Fitting a minibinder to a helical face of sigma-70

The surface we are covering is a helical stretch of RNA polymerase subunit sigma-70 from Eubacteriales. At one end it carries a cluster of arginine and lysine. In the middle, methionine, leucine and histidine lie beside a glutamate, and toward the other end a glycine sits among leucine and charged residues.

The target sequence: MDKGALLQLSEIKKEIADLEERIRKDERKMEEYSNLVVSDTVTGTREDGTFGPIKITGLDRKHYNRQKMLVCHKREMLKGLREKLLQKEIEVEEYIQTIQDSRLRQILRYRYVDGLPWQQVARRMKGKCTADSCRMEAQKIFKTGSE

The starting minibinder, 75 residues long: NESESELDEEFEEEIEELVRRGQSFLKKLAGDSPDSAEFRARSMKSFINSLADVFENEEDVKKFKKLVKKVLKKQ

Co-folded model of the target and the binder:
């Protein structure tokens, strides 16, 4: 059972959150672009020779589809990260179950499974530890002699 | 109502790069072992099918899938 799994779970969660935010930003940009294409016109000479608004559609379509493909690629990366997360969550729960100290199990779950800051871990422990003592106790599992 | 193909040479190059990056990402994520090969193949198939949905006409979808198969054979 690999205690390094606790740190790997935290890193995968951070990667997922970052990618989710990047996808949300890209999707908002594509939605705005789609709305602008409908209403986006320029003034110029039309095919019939008259002067007035001209709708720009053809070139924008290819650009839109290229951006859509980049977003789809990020979504597939996100799917892969989420499947890896599920695998790692199982590994972490199995590791935590090997720990006989119930108090330490709770601290590790709050910190590494639930992802809470140390102050929130201490609040969940209802005065059984301070943020510093919870952190120090959890960090003991990474001692050099136990690798 | 026939549309012009959206697959020009520049876009094809972008697709090739994207496929290579996806394959490299899956290898980094799951490793290269036989135990992960089915996961990588399934994920790559999902990736390809999702990207194919960008194209509206069936001929471009066929060209896209042919291009992807060519890229994956080179790897």
């Amino acid at each position: 059972m690999d205690k390094g799994a606790l740190l790997q779970l935290s890193e995968i969660k951070k990667e997922i959150a970052d990618l989710e935010e990047r996808i949300r930003k890209d999707e908002r940009k594509m939605e705005e672009y789609s709305n602008l294409v409908v209403s986006d016109t320029v003034t110029g000479t039309r095919e019939d020779g008259t002067f007035g608004p001209i709708k720009i559609t053809g070139l924008d379509r290819k650009h839109y589809n290229r951006q859509k493909m980049l977003v789809c690629h990020k979504r597939e990366m996100l799917k892969g990260l989420r499947e890896k997360l599920l695998q790692k969550e199982i590994e972490v729960e199995e590791y935590i179950q090997t720990i006989q100290d119930s108090r330490l199990r709770q601290i590790l779950r709050y910190r590494y499974v639930d992802g809470l800051p140390w102050q929130q871990v201490a609040r969940r422990m209802k005065g059984k530890c301070t943020a510093d003592s919870c952190r120090m106790e959890a960090q003991k599992i990474f001692k050099t002699g136990s690798e | 109502n026939e549309s012009e193909s959206e697959l020009d040479e520049e876009f094809e190059e972008e697709i090739e790069e994207l496929v290579r990056r996806g394959q490299s990402f899956l290898k980094k994520l799951a490793g290269d072992s036989p135990d992960s090969a089915e996961f990588r193949a399934r994920s790559m198939k999902s990736f390809i099918n999702s990207l194919a949905d960008v194209f509206e006409n069936e001929e471009d979808v066929k060209k896209f899938k042919k291009l992807v198969k060519k890229v994956l054979k080179k790897q």

The binder lays its first two helices against this face, with neighboring loops reaching the basic cluster. Every structure and every shift in binding here is a computer prediction, with nothing measured. Each variant is built on the running best and compared with it. The residues being changed are always the binder's.

We begin with Phe47Lys, in the second helix, where the phenylalanine rests against the target's His73 and Glu76. Predicted binding is far weaker, and the model cannot place the binder with confidence. Lysine might seem a natural partner for Glu76, but this position probably needs a nonpolar side chain, and burying a charge is costly.

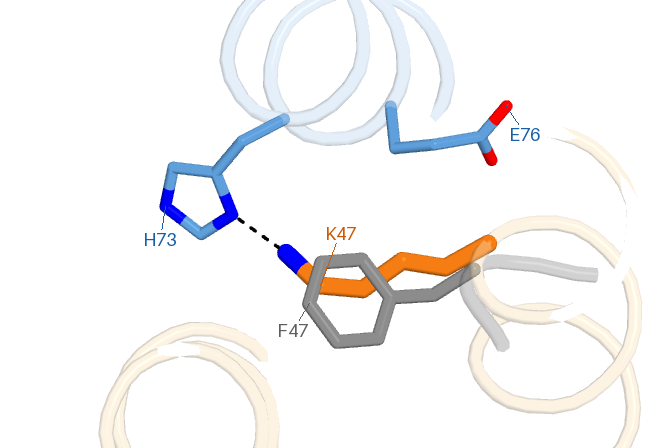
Phe47Lys beside the target's His73 and Glu76, with the old side chain gray, the new one orange and target residues blue. The close-ups each come from a single predicted structure, whose polar contacts are dashed; the discussion ignores those that don't recur across predictions.

One turn along comes Leu51Gln. This leucine packs against the target's Met69 and Cys72. Computed binding drops sharply, and no reliable arrangement of the complex emerges. Glutamine is similar in size, so the likely trouble is its amide, which needs hydrogen-bond partners that these sulfur-bearing neighbors supply poorly.

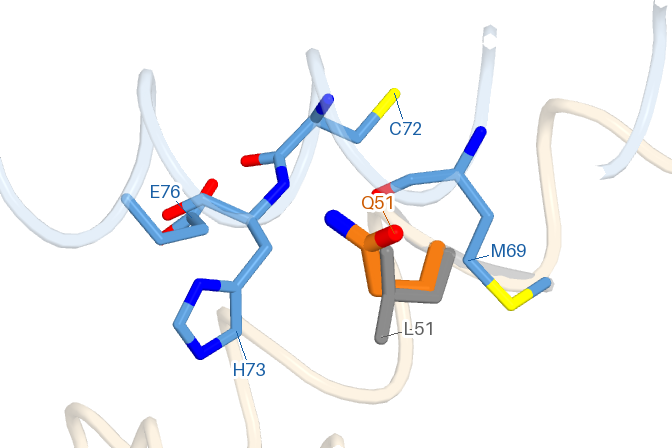
Leu51Gln, laid onto the earlier design's pose, with the target's Met69, Cys72, His73 and Glu76.

Leu29Gln makes the same swap in the first helix, where the leucine covers the target's Gly80, Leu81 and Lys84. The variant ranks far lower, with its placement uncertain. Glycine, leucine and the stem of a lysine make a largely nonpolar patch, which presumably suits a hydrophobic partner.

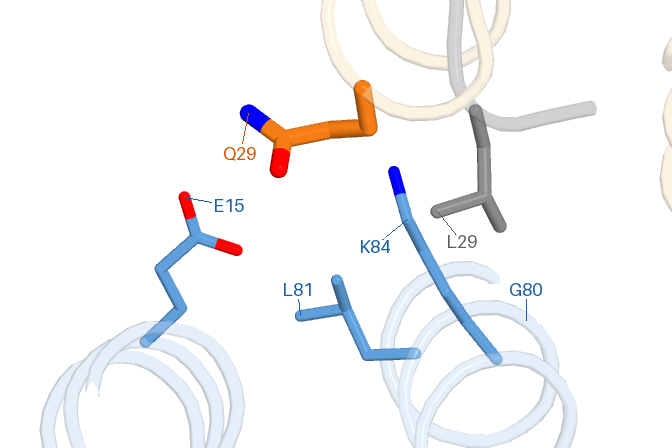
Leu29Gln with the target's Glu15, Gly80, Leu81 and Lys84.

In the opening loop, Asp8Gln replaces an aspartate that forms salt bridges with the target's Lys62 and Arg66. Predicted binding is weaker, and the model is unsure where the binder sits. Those charge pairs may help steady this particular design, though that need not hold in other surroundings.

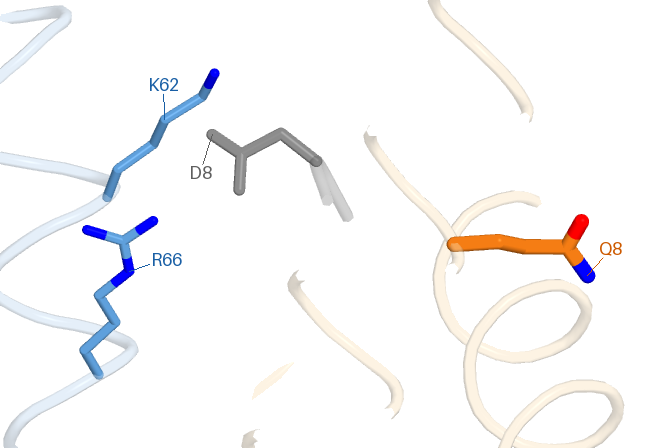
Asp8Gln, laid onto the earlier design's pose, near the target's Lys62 and Arg66.

Leu18Ala shortens a first-helix residue that lies across the target's Met69, Leu70 and His73, its backbone also hydrogen bonding to His73. The change is predicted to weaken binding greatly, and it leaves no trustworthy pose. A methyl group probably cannot fill the space the leucine occupied.

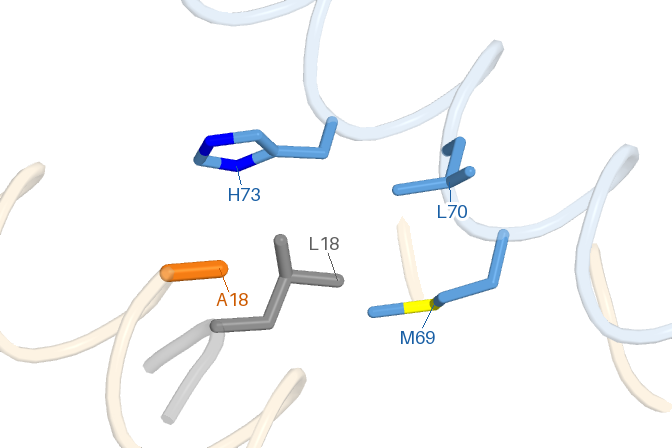
Leu18Ala with the target's Met69, Leu70 and His73.

A turn earlier, Glu14Leu replaces a glutamate that is salt bridged to the target's Arg66. Computed binding goes up, and this becomes the running best. Leu14 packs against that same arginine, while the binder's Phe47 picks up the target's Met77 and Leu51 picks up His73. Arginine has a hydrocarbon stem as well as a charged tip, and covering it may be worth more here than an exposed charge pair.

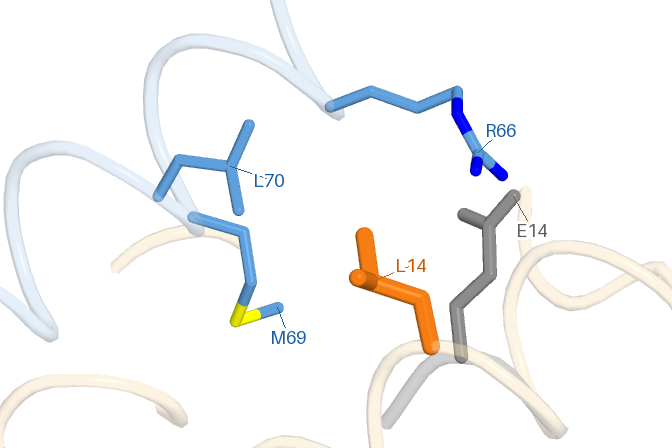
Glu14Leu with the target's Arg66, Met69 and Leu70.

With Leu14 in place, we take Glu10Asp together with Val54Ala. Glu10, in the first helix, now pairs with the target's Lys62, and Val54, in the second, packs against Asn65, Lys68 and Met69. The pair ranks far lower, and the binder has no convincing placement. Both side chains get shorter, so lost reach or lost packing could be responsible, and we cannot separate them.

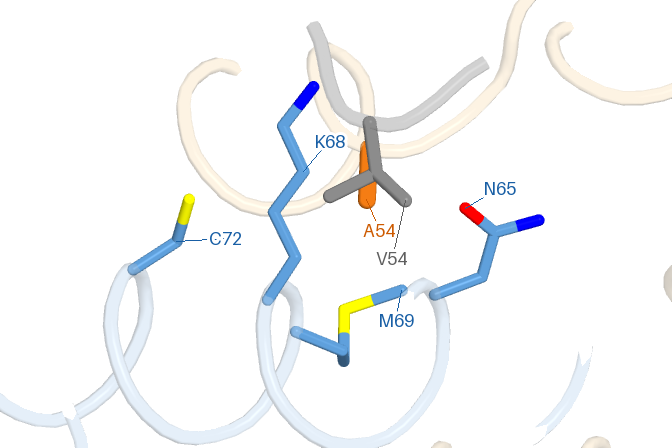
Val54Ala with the target's Asn65, Lys68, Met69 and Cys72.

Phe25Tyr adds a hydroxyl to a first-helix ring that sits on the target's Met77 and Leu81. Predicted binding is much weaker, with no dependable model of the complex. One oxygen is a small addition, but among nonpolar neighbors it may lack both room and a hydrogen-bond partner.

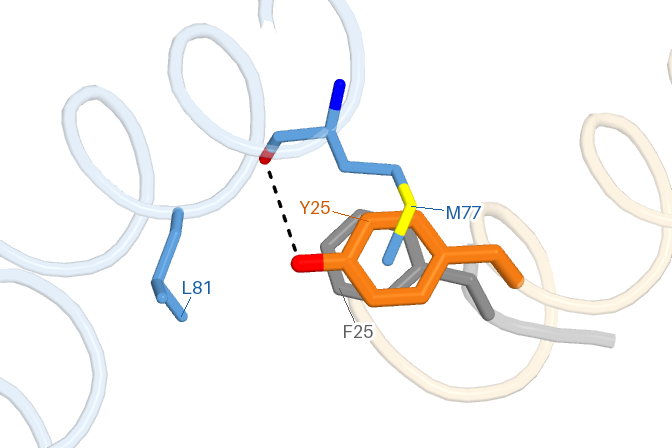
Phe25Tyr with the target's Met77 and Leu81.

Next are Glu6Arg and Phe11Leu. Glu6, in the loop, makes a salt bridge to the target's Arg61 and a hydrogen bond to Asn65, while Phe11, in the first helix, rests on Asn65, Arg66 and Met69. Computed binding falls steeply, and the pose becomes uncertain. The new arginine could be repelled by the basic cluster, or leucine could cover too little of what the ring covered. Either might be enough.

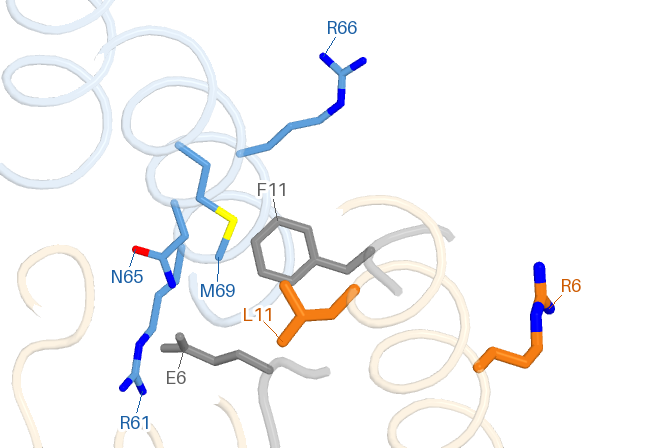
Glu6Arg and Phe11Leu with the target's Arg61, Asn65, Arg66 and Met69.

Glu10Gln takes the charge off the glutamate that pairs with the target's Lys62, keeping its length. Predicted binding is essentially unchanged, so the running best stays. Gln10 only grazes Arg66, and the binder's Glu56 loses its salt bridge to Arg61. Apparently these peripheral charge pairs contribute little.

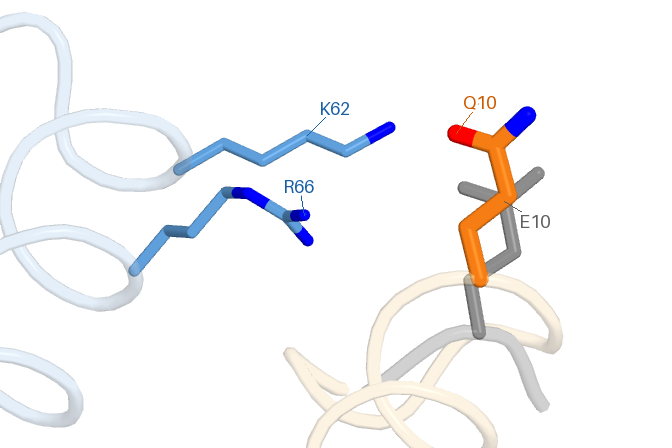
Glu10Gln near the target's Lys62 and Arg66.

Leu29Phe and Phe47Ile return to familiar positions. Leu29 covers the target's Gly80, Leu81 and Lys84, and Phe47 now touches His73, Glu76 and Met77. The variant ranks about level and is not kept. Phe29 packs against Leu81 and Glu15, while Ile47 retains only Glu76. Set beside the glutamine and lysine results, this suggests that hydrophobic character matters more than exact shape at these positions, although a gain at one could mask a loss at the other.

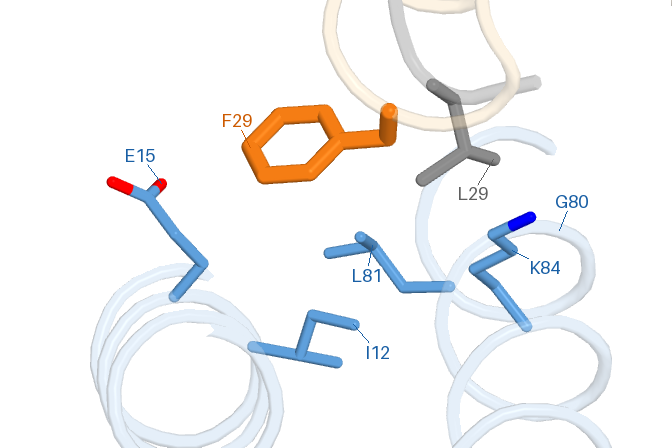
Leu29Phe with the target's Ile12, Glu15, Gly80, Leu81 and Lys84.

In the second helix we try Phe39Tyr with Ser46Tyr. Phe39 leans on the target's Glu83, and Ser46 hydrogen bonds to Glu76. Computed binding holds about steady, and we leave both changes behind. Tyr39 forms a hydrogen bond to Glu83, whereas Tyr46 makes only glancing contact with Glu76. A bond gained may simply offset a bond lost.

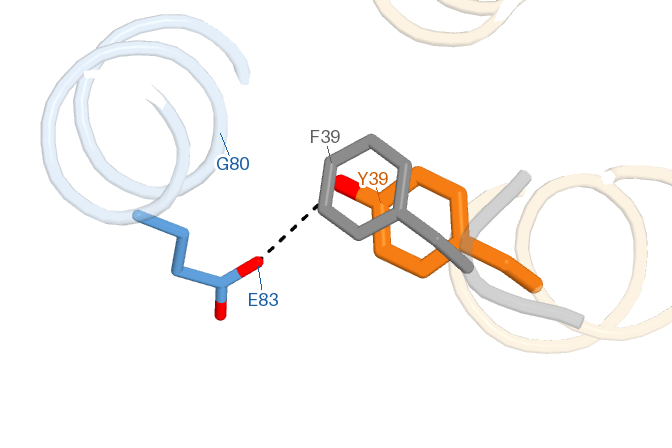
Phe39Tyr with the target's Gly80 and Glu83.

Gly22His puts a side chain on the first helix where glycine hardly reaches the target's His73. This is predicted to strengthen binding, and it gives us a new running best. His22 hydrogen bonds to His73 and packs against His73, Glu76 and Met77. Meanwhile the binder gives up Leu18's backbone bond to His73, Phe47's contact with Met77 and Leu51's with His73. The ring seems to fill vacant space with chemistry suited to a partly polar site, and replacing glycine may also steady the helix.

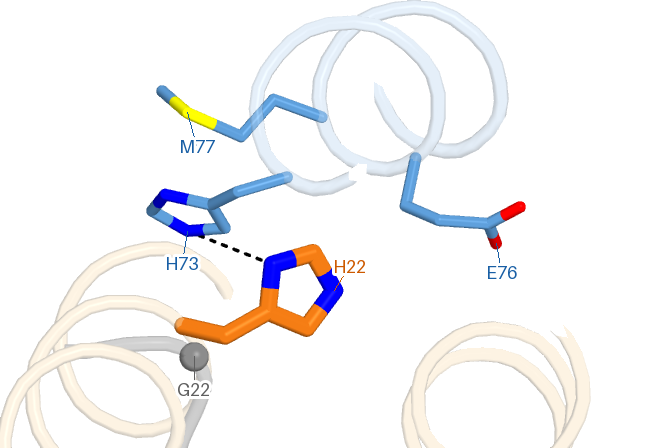
Gly22His with the target's His73, Glu76 and Met77.

On the design carrying Leu14 and His22, Asp8Asn neutralizes the loop aspartate, whose salt bridge here is to the target's Lys62. The ranking hardly moves, and the aspartate stays. Asn8 has no lasting contact with the target, so this design appears able to do without the charge pair.

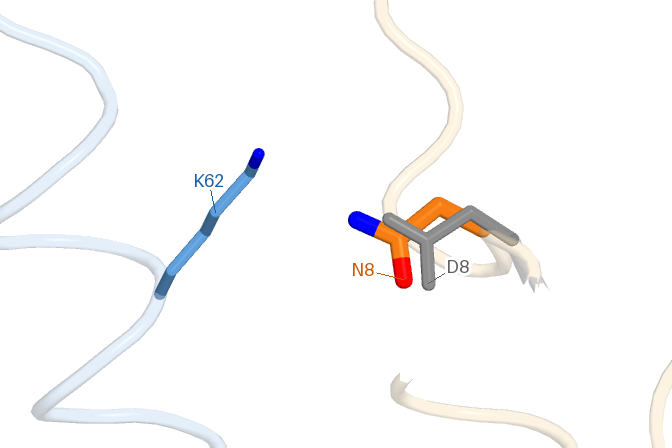
Asp8Asn near the target's Lys62.

Phe55Tyr adds a hydroxyl in the loop after the second helix, where the ring lies on the target's Met69. Predicted binding is about the same, and the change is not adopted. Tyr55 still packs on Met69. The binder's Leu7 gains contact with Lys62, while Asp8 loses its bridge to that lysine and Leu18 loses Leu70. A loop may give the hydroxyl more freedom than it had at position 25.

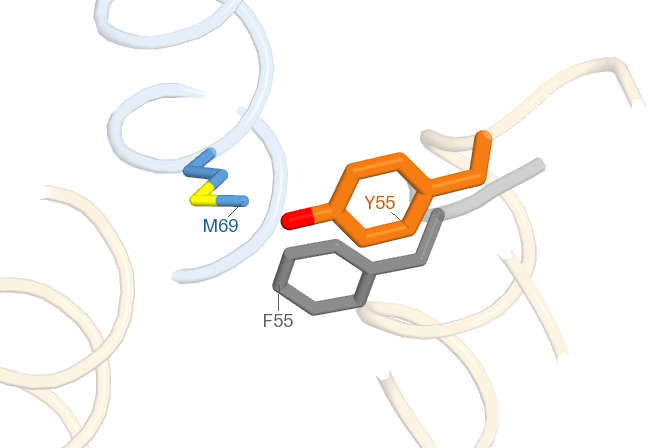
Phe55Tyr with the target's Met69.

Ser43Phe and Leu51Met both lie in the second helix. Ser43 just brushes the target's Glu76, and Leu51 packs against Met69. Predicted binding is stronger, and both changes enter the running best. Phe43 spreads over Lys79, Gly80 and Glu83, and Met51 keeps the contact with Met69. The binder's Phe47 also reaches Cys72, though Arg42 loses its salt bridge to Glu83. Glycine leaves an opening on the target helix that a ring could fill, and methionine keeps position 51 nonpolar. Both are plausible contributions, but neither change is tested alone.

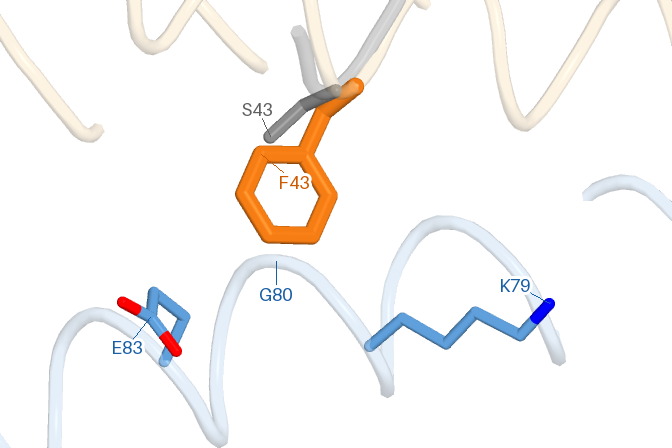
Ser43Phe with the target's Lys79, Gly80 and Glu83.

Now Ser3Trp accompanies Asp8Gln in the opening loop. Ser3 has no persistent target contact, and Asp8 pairs with the target's Lys62. Computed binding stays roughly where it was, so neither is carried forward. Neither new side chain settles on the target. Elsewhere, the binder's Arg42 regains Glu83 and Met51 adds Cys72 and His73, while Glu6 lets go of Asn65 and Phe47 of Cys72. Asp8Gln weakened predicted binding in the starting design, so perhaps the better-packed helices now depend less on the loop, though Trp3 complicates the comparison.

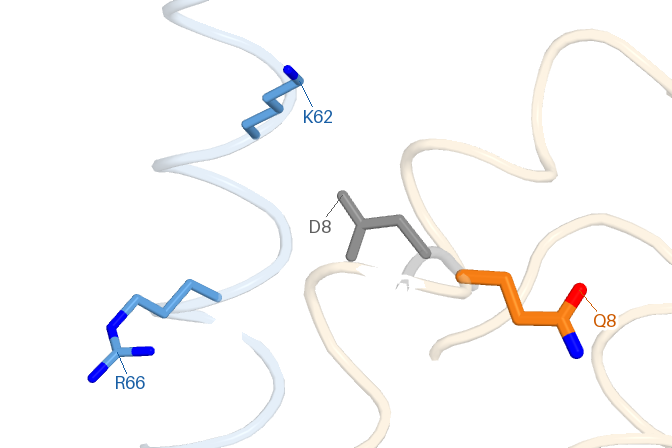
Asp8Gln near the target's Lys62 and Arg66.

Glu6Ile comes paired with Leu67Ile. Glu6 hydrogen bonds to the target's Asn65, and Leu67, in the binder's third helix, makes no regular contact with the target. The variant ranks much the same and is set aside. Ile6 packs against Asn65, and Ile67 stays out of the interface. Position 6 seems not to require an acid in this design.

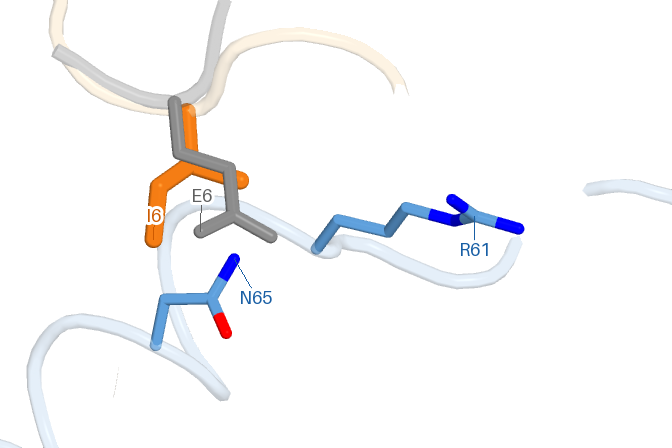
Glu6Ile with the target's Arg61 and Asn65.

The overall best, then, carries Glu14Leu, Gly22His, Ser43Phe and Leu51Met. It ranks far higher than the starting design, and its interface is predicted with confidence.

Its sequence: NESESELDEEFEELIEELVRRHQSFLKKLAGDSPDSAEFRARFMKSFINSMADVFENEEDVKKFKKLVKKVLKKQ

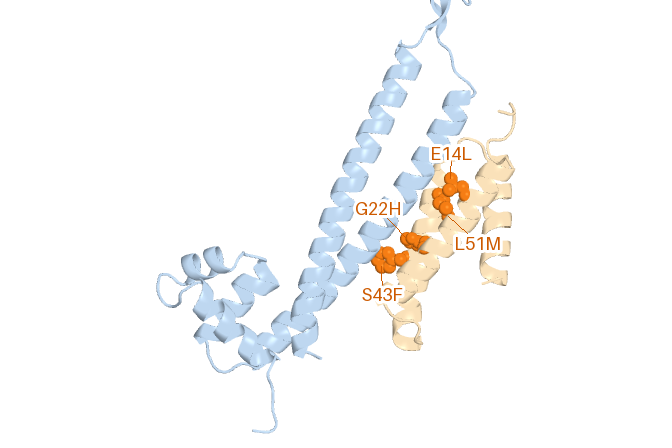
The whole final complex, with the target pale blue, the binder pale orange and the side chains that differ from the start as orange spheres.

So what does this target want? The predictions favor a continuous, mostly hydrophobic strip on the binder. Leu18 and a nonpolar residue at 51 cover the region around the target's Met69, joined by Phe11, Val54 and an aromatic ring at 55. Phe25 sits on Met77 and Leu81, with hydrophobic side chains at 29, over Leu81, and at 47, against Glu76. The predictions also favor leucine at 14 against Arg66, and histidine at 22, where it can both pack and hydrogen bond to His73. Phenylalanine at 43, over Gly80, is favored in combination with methionine at 51. Serines at 46 and 50 supply hydrogen bonds to Glu76.

The things to avoid are lysine at 47, glutamine at 29 or 51, a hydroxyl on the ring at 25, and trimming 18 to alanine. Shortening 10 and 54 together, or combining Arg6 with Leu11, is also disfavored. Acids at 6, 8 and 10 complement the target's basic cluster, but once the helices pack well, any one of them appears dispensable. In these predictions, close packing along the target helix counts for more than salt bridges at its edges.